# Reading a designed interface, one substitution at a time

The target is a DUF3168 domain-containing protein from Sphingomonadaceae, and the chain shown may be one domain of it.

Target sequence: MARARHREIRRAALAELKADAPLLAIIPADSIFPQTVPANPAWPLVKTGVLSAVTPVRGACINGAESIFAVHGFTSGVRQGSQLIETAEDHASRIGDAIAVALDGKRLPLEGGGTVRIRWTGAQLLQDAQEAGGYHTVQNFRVRHLS

Starting binder, an 84-residue minibinder: DDLKKLSMLEKVKIIDKVYEEAEKEIEKIDEEAEKLVEKVKKNKKKSKEEEKEEEEEFNEIFQKYDDIQAKMQEVFEELFNKAN

Folding the sequences together gives this model.
């Protein structure tokens, strides 16, 4: 009864990202991966992180939980040939914004029944120290399910 | 040696490995949490002392989850610079 359901939640979030038209205008669906990316992924890439429970829902609702969940974006910018036409910082920011909009406020059905509610809680923007062209965005979410 | 000098792909692979290890630890903590929830549900009559003990047990579990998140943030900061 008090199951983590993290796999179901992660799959629902991934499917929502892969179906979001504004996000797909920036990132092909084949570049959006679950927790583990393939050996030679397409770039730029988006990946989901793990869910971690934050608190059980208290009282009569102890059979649900709140969890946190991150979605990552990685880019070296947008190039046309060898010419950089959008910086990695600007591109990571656009990717991050699109991820946040894609999931914030969503109520998604879960495969085993019930729903999950998702709220965006914040973001980080991280720079690749090796070269000025790489950026990593982290979009954080709080998720709540009752089952 | 200096993880920040790795390629972006190498950094993503490190993040994947850390997440894989974190998921195993999270599964263990989830099992502890499920046992605690079942224990709490079975005890219908609770003294104030029992309620305080239950809160402390939940807080210990939440601390374990927080520790995993702190480790993840440490990894990001080892691989990347904060953008300011």
């Amino acid at each position: 009864m008090a199951r983590a359901r993290h796999r179901e939640i992660r799959r629902a979030a991934l499917a929502e990202l892969k179906a979001d038209a504004p996000l797909l205008a920036i990132i092909p669906a084949d570049s959006i991966f679950p927790q583990t990316v393939p050996a030679n992924p397409a770039w730029p890439l988006v990946k989901t992180g793990v869910l971690s429970a934050v608190t059980p829902v208290r009282g009569a609702c102890i059979n649900g939980a709140e969890s946190i969940f991150a979605v990552h974006g990685f880019t070296s910018g947008v190039r046309q040939g060898s010419q950089l036409i959008e910086t990695a910082e600007d591109h990571a920011s656009r990717i991050g914004d699109a991820i946040a909009v894609a999931l914030d406020g969503k109520r998604l059905p879960l495969e085993g029944g019930g729903t999950v509610r998702i709220r965006w809680t914040g973001a980080q923007l991280l720079q690749d120290a090796q070269e000025a062209g790489g950026y990593h965005t982290v979009q954080n979410f709080r998720v709540r399910h009752l089952s | 040696d200096d993880l920040k000098k790795l390629s972006m792909l190498e950094k993503v692979k490190i993040i994947d490995k850390v997440y894989e290890e974190a998921e195993k630890e999270i599964e263990k903590i989830d099992e502890e949490a499920e046992k605690l929830v079942e224990k709490v549900k079975k005890n219908k009559k609770k003294s104030k002392e029992e309620e305080k003990e239950e809160e402390e047990e939940f807080n210990e579990i939440f601390q374990k989850y927080d520790d995993i998140q702190a480790k993840m943030q440490e990894v990001f900061e080892e691989l990347f610079n904060k953008a300011n």

Every structure here is modelled, and each reported effect on binding comes from a computed score of the interface, not from an experiment.

## Lysine 5 to serine with lysine 11 to arginine

What happens when the binder's lysine 5, in the loop before its first helix, becomes serine while lysine 11, on that helix, becomes arginine? Computed binding goes down sharply, and the starting design remains the reference. In the reference, Lys11 forms a salt bridge with the target's Asp128, while Lys5 only brushes the target's Gln130. The variant has no clearly predicted placement, so its new contacts can't be read. Arginine keeps the positive charge at position 11, so charge alone doesn't account for the fall. With two substitutions made together, the contacts don't say which one matters.

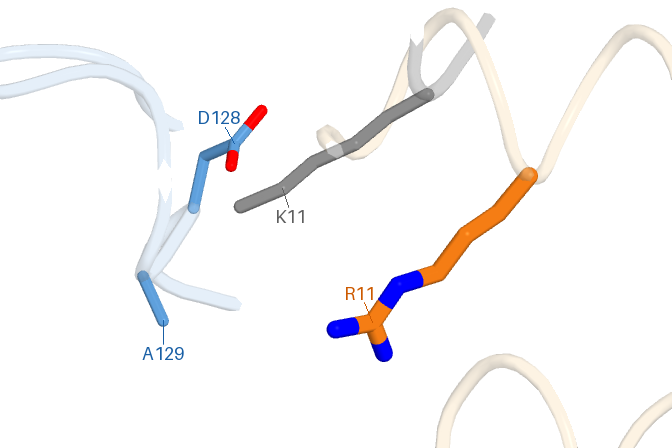
Lysine 11 to arginine in the binder, with the old side chain in gray, the new one in orange and the target's Asp128 and Ala129 in blue. The close-ups each come from a single predicted structure, whose polar contacts are dashed; the description keeps to bonds found in a majority of the models.

## Lysine 13 to glutamine

Can a neutral, polar side chain stand in for lysine 13 on the binder's first helix? Computed binding drops a long way, so the starting design stays the reference. Lys13 reaches the target's loop at Val37 to Ala39, where its side chain hydrogen-bonds to the backbone of Val37 and Pro38 and rests against Ala39. The model finds no dependable placement for the glutamine variant. Glutamine is shorter than lysine and carries no charge, which probably makes it a poor replacement here.

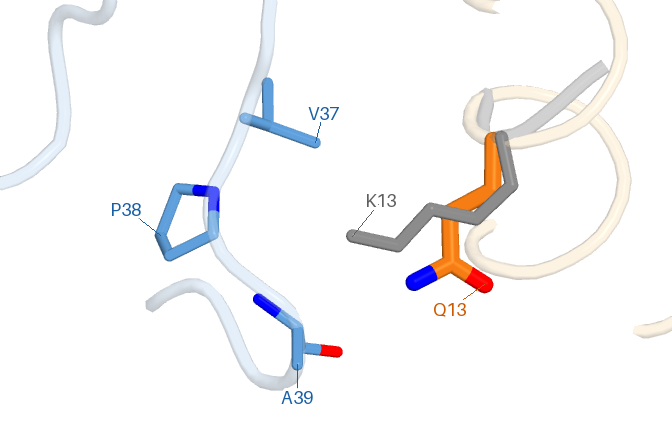
Lysine 13 to glutamine, with the variant laid onto the earlier design's pose beside the target's Val37, Pro38 and Ala39.

## Lysine 13 to histidine with asparagine 81 to tyrosine

What if position 13 takes histidine instead, and asparagine 81, in the binder's C-terminal loop, becomes tyrosine? Computed binding again falls far below the reference, which doesn't change. The reference has Lys13 on the target's Val37–Ala39 loop and Asn81 pairing backbone to backbone with the target's Gln127. Neither contact can be checked in the variant, because its predicted placement is too uncertain. Histidine, like glutamine, is shorter than lysine, and that may contribute. The tyrosine arrives at the same time, though, so the loss can't be assigned to either position.

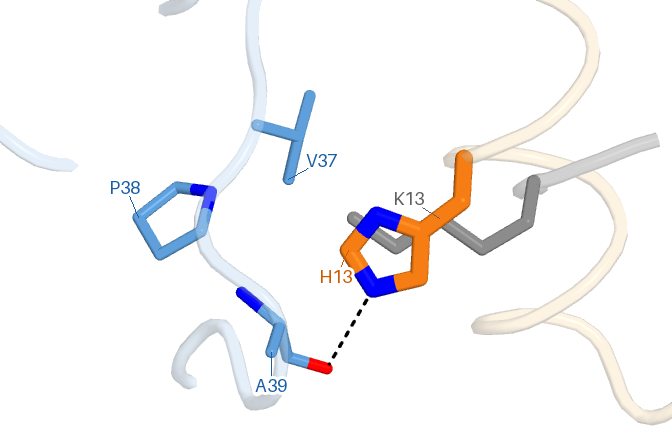
Lysine 13 to histidine in the binder, near the target's Val37, Pro38 and Ala39.

## Aspartate 30 to histidine with phenylalanine 80 to tryptophan

How does the binder respond when aspartate 30, on helix 1, becomes histidine and phenylalanine 80, in the C-terminal loop, becomes tryptophan? Computed binding goes down steeply, leaving the starting design as the reference. Asp30 makes only light contact with the target's Ala4 and His6. Phe80 is much more involved, lying against the target's Phe74, Leu126, Gln127, Asp128 and His136. The model gives no trustworthy placement for the pair. One substitution removes a negative charge and the other enlarges an aromatic ring, and this variant can't separate their effects.

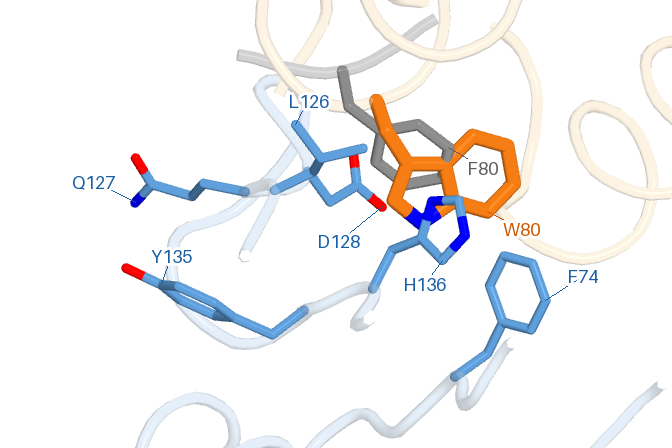
Phenylalanine 80 to tryptophan, with the variant laid onto the earlier design's pose near the target's Phe74, Leu126, Gln127, Asp128, Tyr135 and His136.

## Phenylalanine 80 to arginine

What does a long, charged side chain do at position 80? Computed binding goes down, and the reference is kept. Where Phe80 touches five target residues, Arg80 keeps only Leu126. The neighborhood rearranges too: the binder's Leu6 and Met8 gain backbone hydrogen bonds to the target's Gln130 and Asp128, but Lys11 loses its salt bridge with Asp128. A likely reason for the decline is that a charged side chain is a poor substitute for an aromatic one against the target's Phe74 and Leu126.

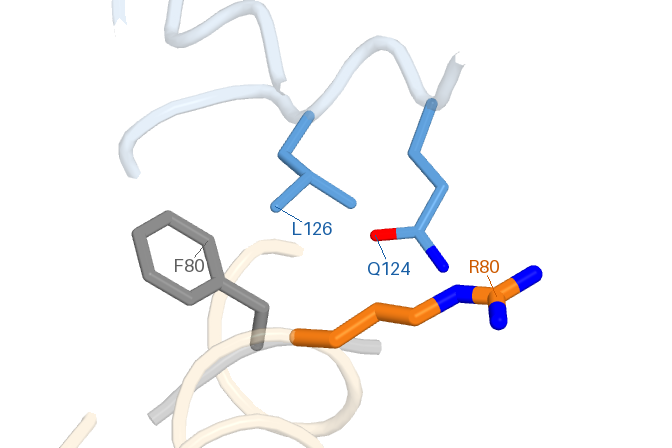
Phenylalanine 80 to arginine, with the old binder laid onto the new pose near the target's Gln124 and Leu126.

## Valine 12 to isoleucine

Does one extra carbon matter at position 12, on the binder's first helix? Computed binding goes up, and this variant becomes the new reference. Val12 touches the target's Val37 and Phe74. Ile12 keeps both and adds Trp43 and Leu45. The larger aliphatic side chain probably covers more of this greasy patch without changing its chemistry. One contact is lost nearby, as the binder's Lys13 no longer rests against the target's Ala39. Farther away, the binder's Glu55 picks up a salt bridge with the target's Arg58.

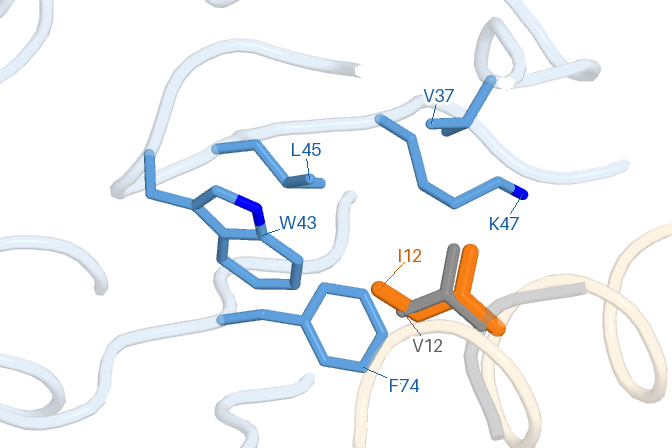
Valine 12 to isoleucine in the binder, facing the target's Val37, Trp43, Leu45, Lys47 and Phe74.

## Glutamate 20 to lysine with lysine 46 to proline

What follows from reversing the charge at position 20, on helix 1, while lysine 46, in the loop between the helices, becomes proline? Computed binding goes down, so the isoleucine 12 design remains the reference. Position 20 is only lightly involved before and after: Glu20 grazes the target's Gln35, and Lys20 grazes Gln35 and Thr36. Lys46 has no lasting target contact, while Pro46 rests on the target's Arg58. Around that arginine, the binder's Glu55 loses its salt bridge and Glu54 gains one. These exchanges don't clearly explain the decline, and the two substitutions can't be told apart.

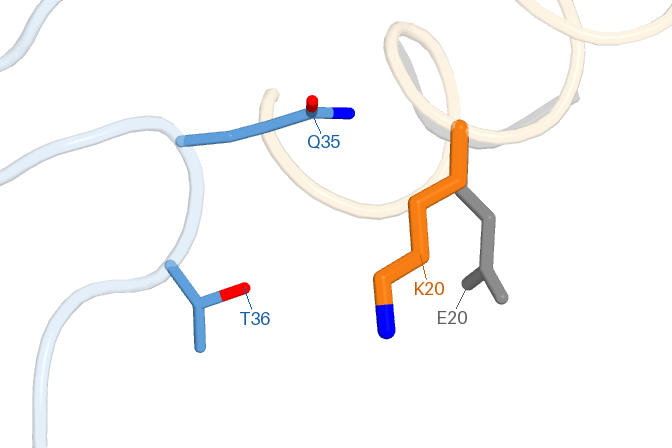
Glutamate 20 to lysine in the binder, beside the target's Gln35 and Thr36.

## Phenylalanine 80 to tryptophan, by itself

With aspartate 30 left alone, how does tryptophan fare at position 80? Computed binding falls heavily, and the reference holds its place. Trp80 touches the same five target residues as Phe80: Phe74, Leu126, Gln127, Asp128 and His136. The differences lie elsewhere on the binder, where Ile15 loses the target's Phe74, and Glu23 and Ile26 both lose its Val50. The bulkier ring may disturb how helix 1 sits, although the listed contacts don't fully explain so large a drop.

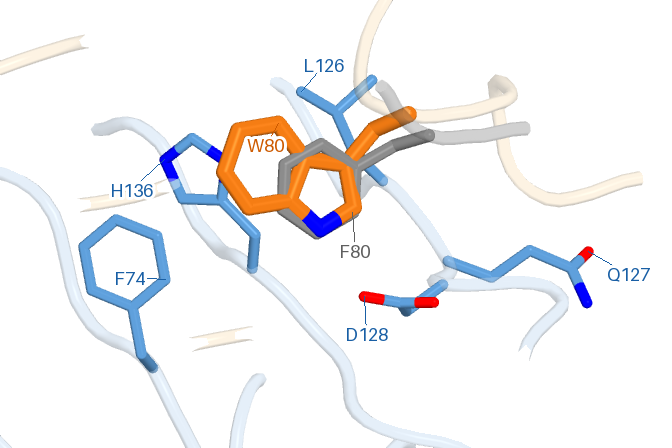
Phenylalanine 80 to tryptophan in the binder, near the target's Phe74, Leu126, Gln127, Asp128 and His136.

## Glutamate 34 to leucine

Would a greasy side chain serve better than glutamate at position 34, toward the end of the binder's first helix? Computed binding goes down, and the reference stays put. Glu34 lies against the target's Met1, and its side chain hydrogen-bonds to that residue's backbone. Leu34 is left with only a slight touch on Met1. Leucine can't form a side-chain hydrogen bond, so losing that polar contact is a plausible cause of the decline.

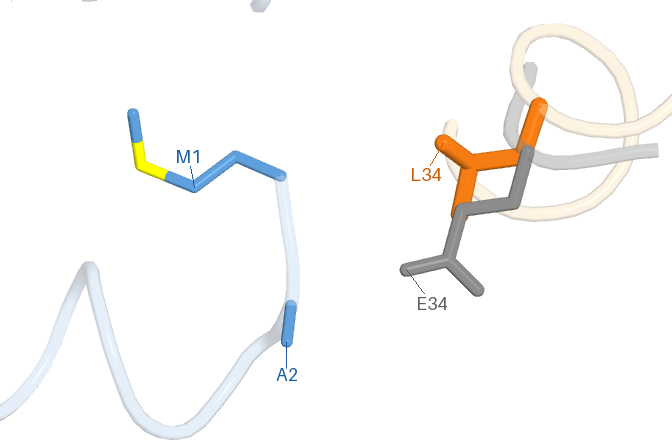
Glutamate 34 to leucine in the binder, beside the target's Met1 and Ala2.

## Phenylalanine 58 to tyrosine with phenylalanine 62 to isoleucine

What is the net effect of altering two aromatic residues on helix 2, with phenylalanine 58 becoming tyrosine and phenylalanine 62 becoming isoleucine? Computed binding barely moves, and the reference is retained. Phe58 only skims the target's Gly59, whereas Tyr58 contacts Pro56 and Arg58 and its side chain hydrogen-bonds to the backbone of Pro56. Phe62 covers the target's Val54, Thr55 and Pro56, but the smaller Ile62 keeps only Pro56. Contacts gained at one position may offset those lost at the other, though neither substitution is tested alone.

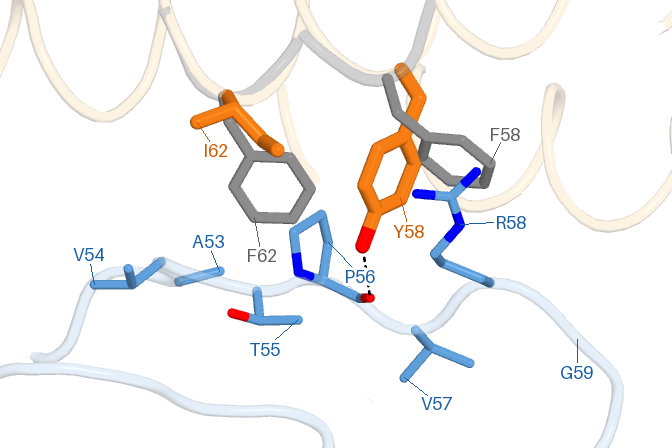
Phenylalanine 58 to tyrosine and phenylalanine 62 to isoleucine, along the target's loop from Ala53 to Gly59.

## Methionine 8 to asparagine with phenylalanine 76 to histidine

What if two hydrophobic contact residues turn polar, methionine 8 on helix 1 to asparagine and phenylalanine 76 on helix 2 to histidine? Computed binding plunges, and the reference is unchanged. Met8 touches the target's Trp43, Phe74, Asp128 and Gly134. Asn8 instead makes hydrogen bonds to Asp128 and His136, giving up Trp43 and Phe74. Phe76 covers the target's His72, Leu126 and His136, while His76 has no lasting contact. The whole binder also shifts, and Lys11 loses its salt bridge with Asp128. Replacing greasy side chains with polar ones probably weakens the hydrophobic part of the interface, but the share owed to each position is unknown.

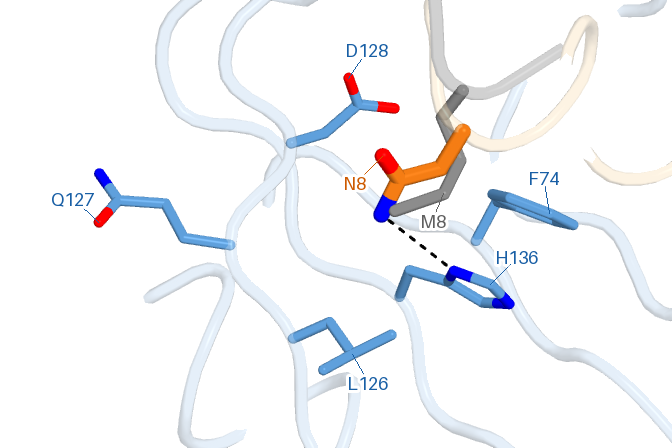
Methionine 8 to asparagine, with the old binder laid onto the new pose near the target's Phe74, Leu126, Gln127, Asp128 and His136.

## Alanine 33 to leucine with asparagine 81 to aspartate

What comes of enlarging alanine 33, on helix 1, while asparagine 81, in the C-terminal loop, becomes aspartate? Computed binding goes up, and this variant, which also carries isoleucine 12, becomes the new reference. The contacts offer little explanation. Neither Ala33 nor Leu33 has a steady target contact, and Asp81 keeps the backbone-to-backbone hydrogen bond that Asn81 makes with the target's Gln127. The gain belongs to the pair, since neither substitution is isolated.

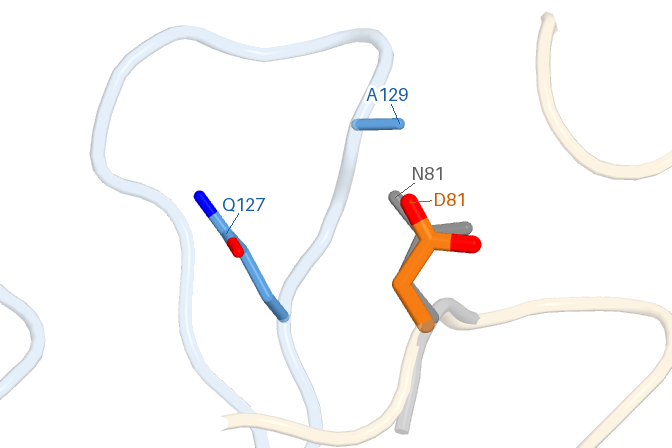
Asparagine 81 to aspartate in the binder, near the target's Gln127 and Ala129.

## Aspartate 30 to glutamine

Does position 30 need its negative charge, or will neutral glutamine do? Computed binding goes down markedly, so the reference remains as it was. Asp30 lies close to the target's Ala2, Arg3 and His6 without firm contact, and Gln30 touches Ala53 lightly instead. Elsewhere the binder's Glu23 loses its hydrogen bond to the target's Gln35, Ile26 loses Val50 and Phe62 loses Val54. A negative charge near the target's Arg3 may be favorable even without a defined salt bridge, but such light contacts leave the size of the fall largely unexplained.

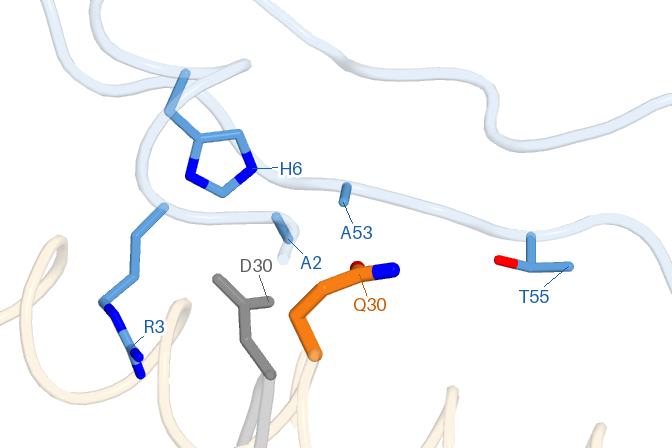
Aspartate 30 to glutamine in the binder, among the target's Ala2, Arg3, His6, Ala53 and Thr55.

## Glutamate 34 to aspartate with lysine 82 to proline

If position 34 keeps its acid but shortens it to aspartate, and lysine 82 near the C-terminus becomes proline, what changes? Computed binding goes down, and the reference carries on. Glu34's side chain hydrogen-bonds to the backbone of the target's Met1, whereas Asp34 only grazes Met1 and Ala2. The shorter side chain may not reach as well. Position 82 makes slight contact with the target's Leu125 and Leu126 either way, with Gln127 added for proline. The binder's Phe76 also loses Leu126, and the proline could share responsibility for the decline.

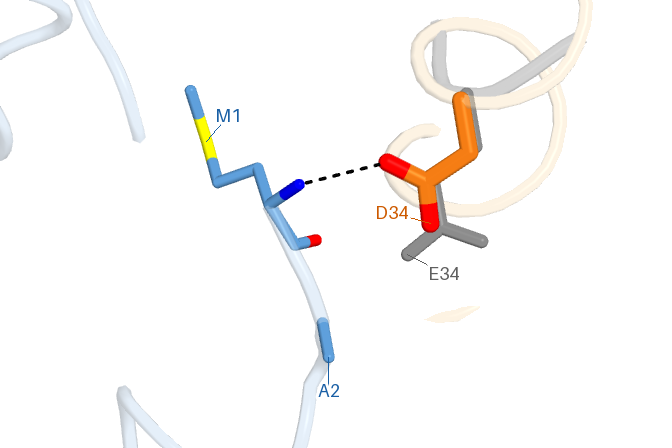
Glutamate 34 to aspartate in the binder, beside the target's Met1 and Ala2.

## Tyrosine 19 to aspartate with phenylalanine 80 to tryptophan

Can aspartate replace tyrosine 19, on helix 1, when tryptophan is also placed at position 80? Computed binding goes down by a large margin, and the reference survives. Tyr19 spans the target's Gln35, Gly49, Val50 and His72, with a hydrogen bond to His72. Asp19 keeps Gln35 and Val50 and gains a salt bridge with the target's Lys47, but loses Gly49 and His72. Trp80 keeps most of Phe80's contacts, missing only Gln127. Tryptophan 80 alone already brings a large drop, so this variant doesn't reveal what aspartate 19 contributes.

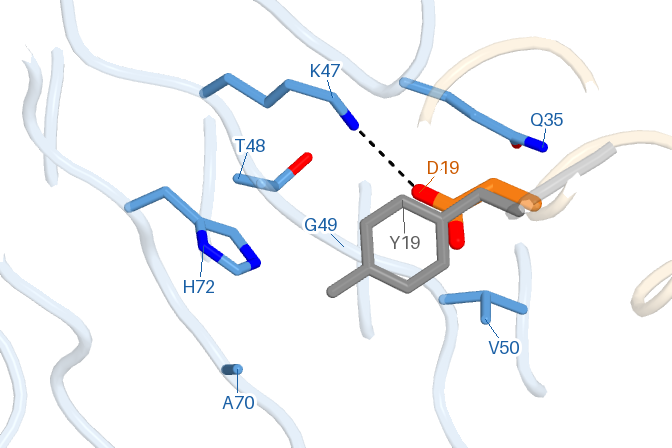
Tyrosine 19 to aspartate in the binder, near the target's Gln35, Lys47, Thr48, Gly49, Val50, Ala70 and His72.

## Aspartate 30 to glutamine with phenylalanine 80 to tryptophan

How do glutamine 30 and tryptophan 80 behave together? Computed binding goes down strongly, with no change of reference. Gln30 now rests on the target's Arg3, a firmer contact than Asp30 makes, and Trp80 touches the same five residues as Phe80. Yet the binder's Ile15 loses the target's Phe74, Asp16 loses its side-chain hydrogen bond to the backbone of Val37, and Ile26 loses Val50. Contact at the substituted positions is evidently not enough to preserve the prediction. Each substitution is also strongly unfavorable in a variant of its own.

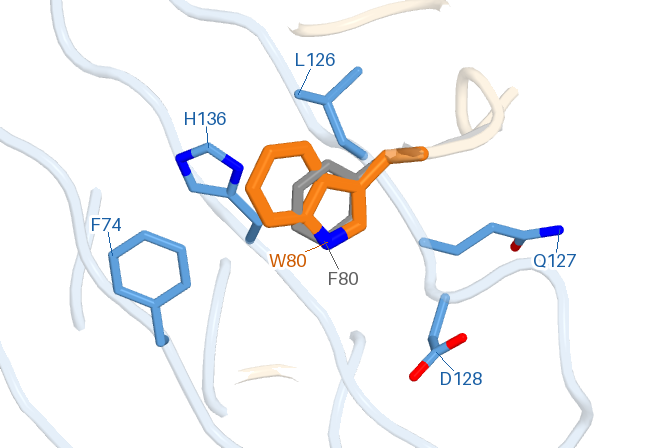
Phenylalanine 80 to tryptophan in the variant that also carries glutamine 30, near the target's Phe74, Leu126, Gln127, Asp128 and His136.

## Phenylalanine 80 to tryptophan, alongside leucine 33 and aspartate 81

Does tryptophan 80 alone behave differently now that the reference has leucine 33 and aspartate 81? Computed binding still goes down greatly, and the reference is not replaced. All five of Phe80's target contacts persist with Trp80. Once more the binder's Ile15 loses the target's Phe74 and Glu23 loses Val50, while the binder's Val37 gains Ala2. The larger ring may again be disturbing its surroundings, but the contact changes look modest beside the computed effect.

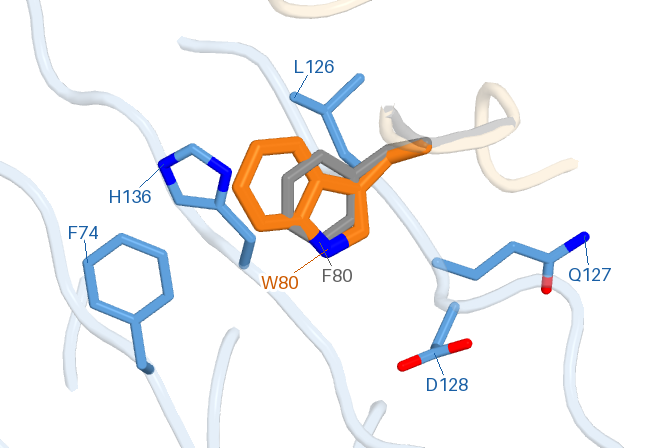
Phenylalanine 80 to tryptophan in the background with leucine 33 and aspartate 81, near the target's Phe74, Leu126, Gln127, Asp128 and His136.

## Glutamate 20 to tyrosine

Is there anything to gain from a large aromatic side chain at position 20? Computed binding stays about level, and the reference is kept. Glu20 and Tyr20 both make only slight contact with the target's Gln35. With so little interaction on either side of the substitution, a small effect is unsurprising.

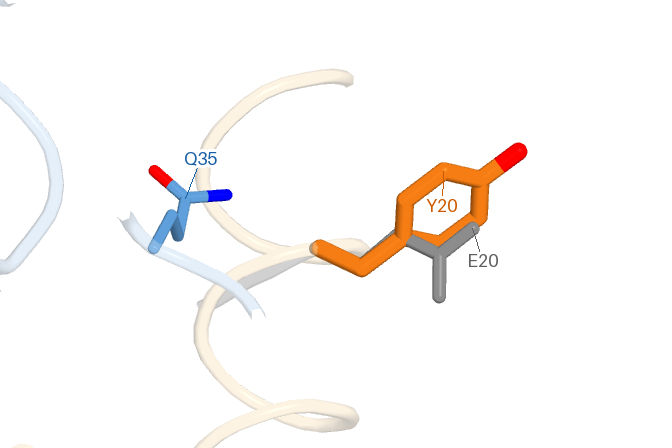
Glutamate 20 to tyrosine in the binder, beside the target's Gln35.

## Serine 7 to threonine

What does a slightly larger hydroxyl-bearing side chain do at position 7, just before helix 1? Computed binding is essentially unchanged, and the reference stands. Ser7 grazes the target's Glu131, and Thr7 grazes Gln130 instead. The binder's Val37 loses contact with the target's Ile62, without a noticeable effect on the overall prediction.

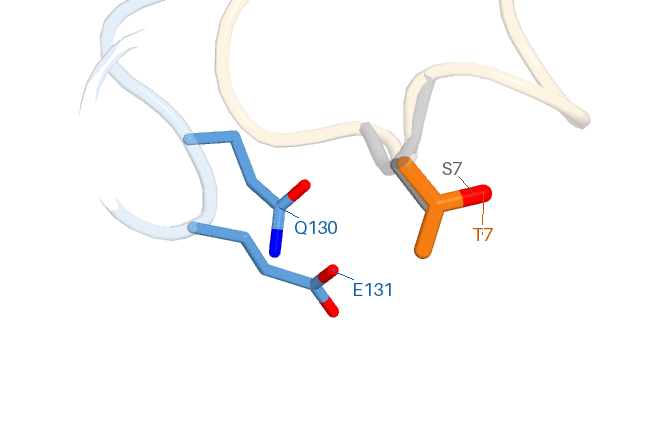
Serine 7 to threonine in the binder, near the target's Gln130 and Glu131.

## The final design

The best design overall combines valine 12 to isoleucine, alanine 33 to leucine and asparagine 81 to aspartate, and its computed binding is higher than the starting design's: DDLKKLSMLEKIKIIDKVYEEAEKEIEKIDEELEKLVEKVKKNKKKSKEEEKEEEEEFNEIFQKYDDIQAKMQEVFEELFDKAN

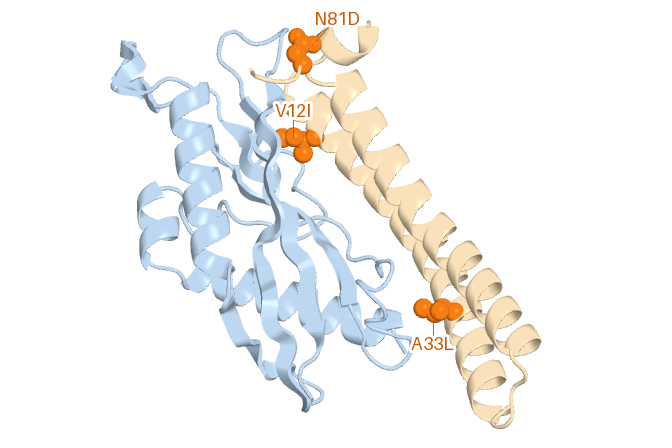
The whole final complex, with the target in pale blue, the binder in pale orange and the side chains that differ from the start as orange spheres.

## What this target wants from a binder

The predictions favor a hydrophobic center facing the target's Val37, Trp43, Leu45 and Phe74. Position 12 offers the clearest lesson: isoleucine covers more of this patch than valine and scores better. Methionine 8 and phenylalanine 76 extend the greasy surface, and making both polar together is strongly unfavorable, though their separate contributions are unresolved.

Position 80 favors phenylalanine. Arginine gives up most of its contacts, while tryptophan keeps them and still does worse each time it is tried. A larger aromatic is therefore not automatically better, and a preserved contact list does not guarantee a preserved prediction.

Around the center, polar contacts call for particular side chains. Lysine suits position 13, by the target's Val37–Ala39 loop; glutamine is strongly unfavorable there, and histidine fails alongside another substitution. Glutamate suits position 34, near the target's Met1; leucine is worse, and aspartate is worse when paired with proline 82. At position 30, aspartate is favored over glutamine, perhaps for its charge near Arg3. Lysine 11 is best kept with its Asp128 salt bridge, though its replacement was tested only in a pair.

The edges look more forgiving. Threonine at position 7 and tyrosine at position 20 change little, and so does the joint substitution at 58 and 62. Leucine 33 with aspartate 81 is worth keeping as a pair, without a contact-based reason for its gain. Overall, the predictions favor filling the greasy center modestly, keeping the polar contacts around it, and avoiding extra bulk at position 80.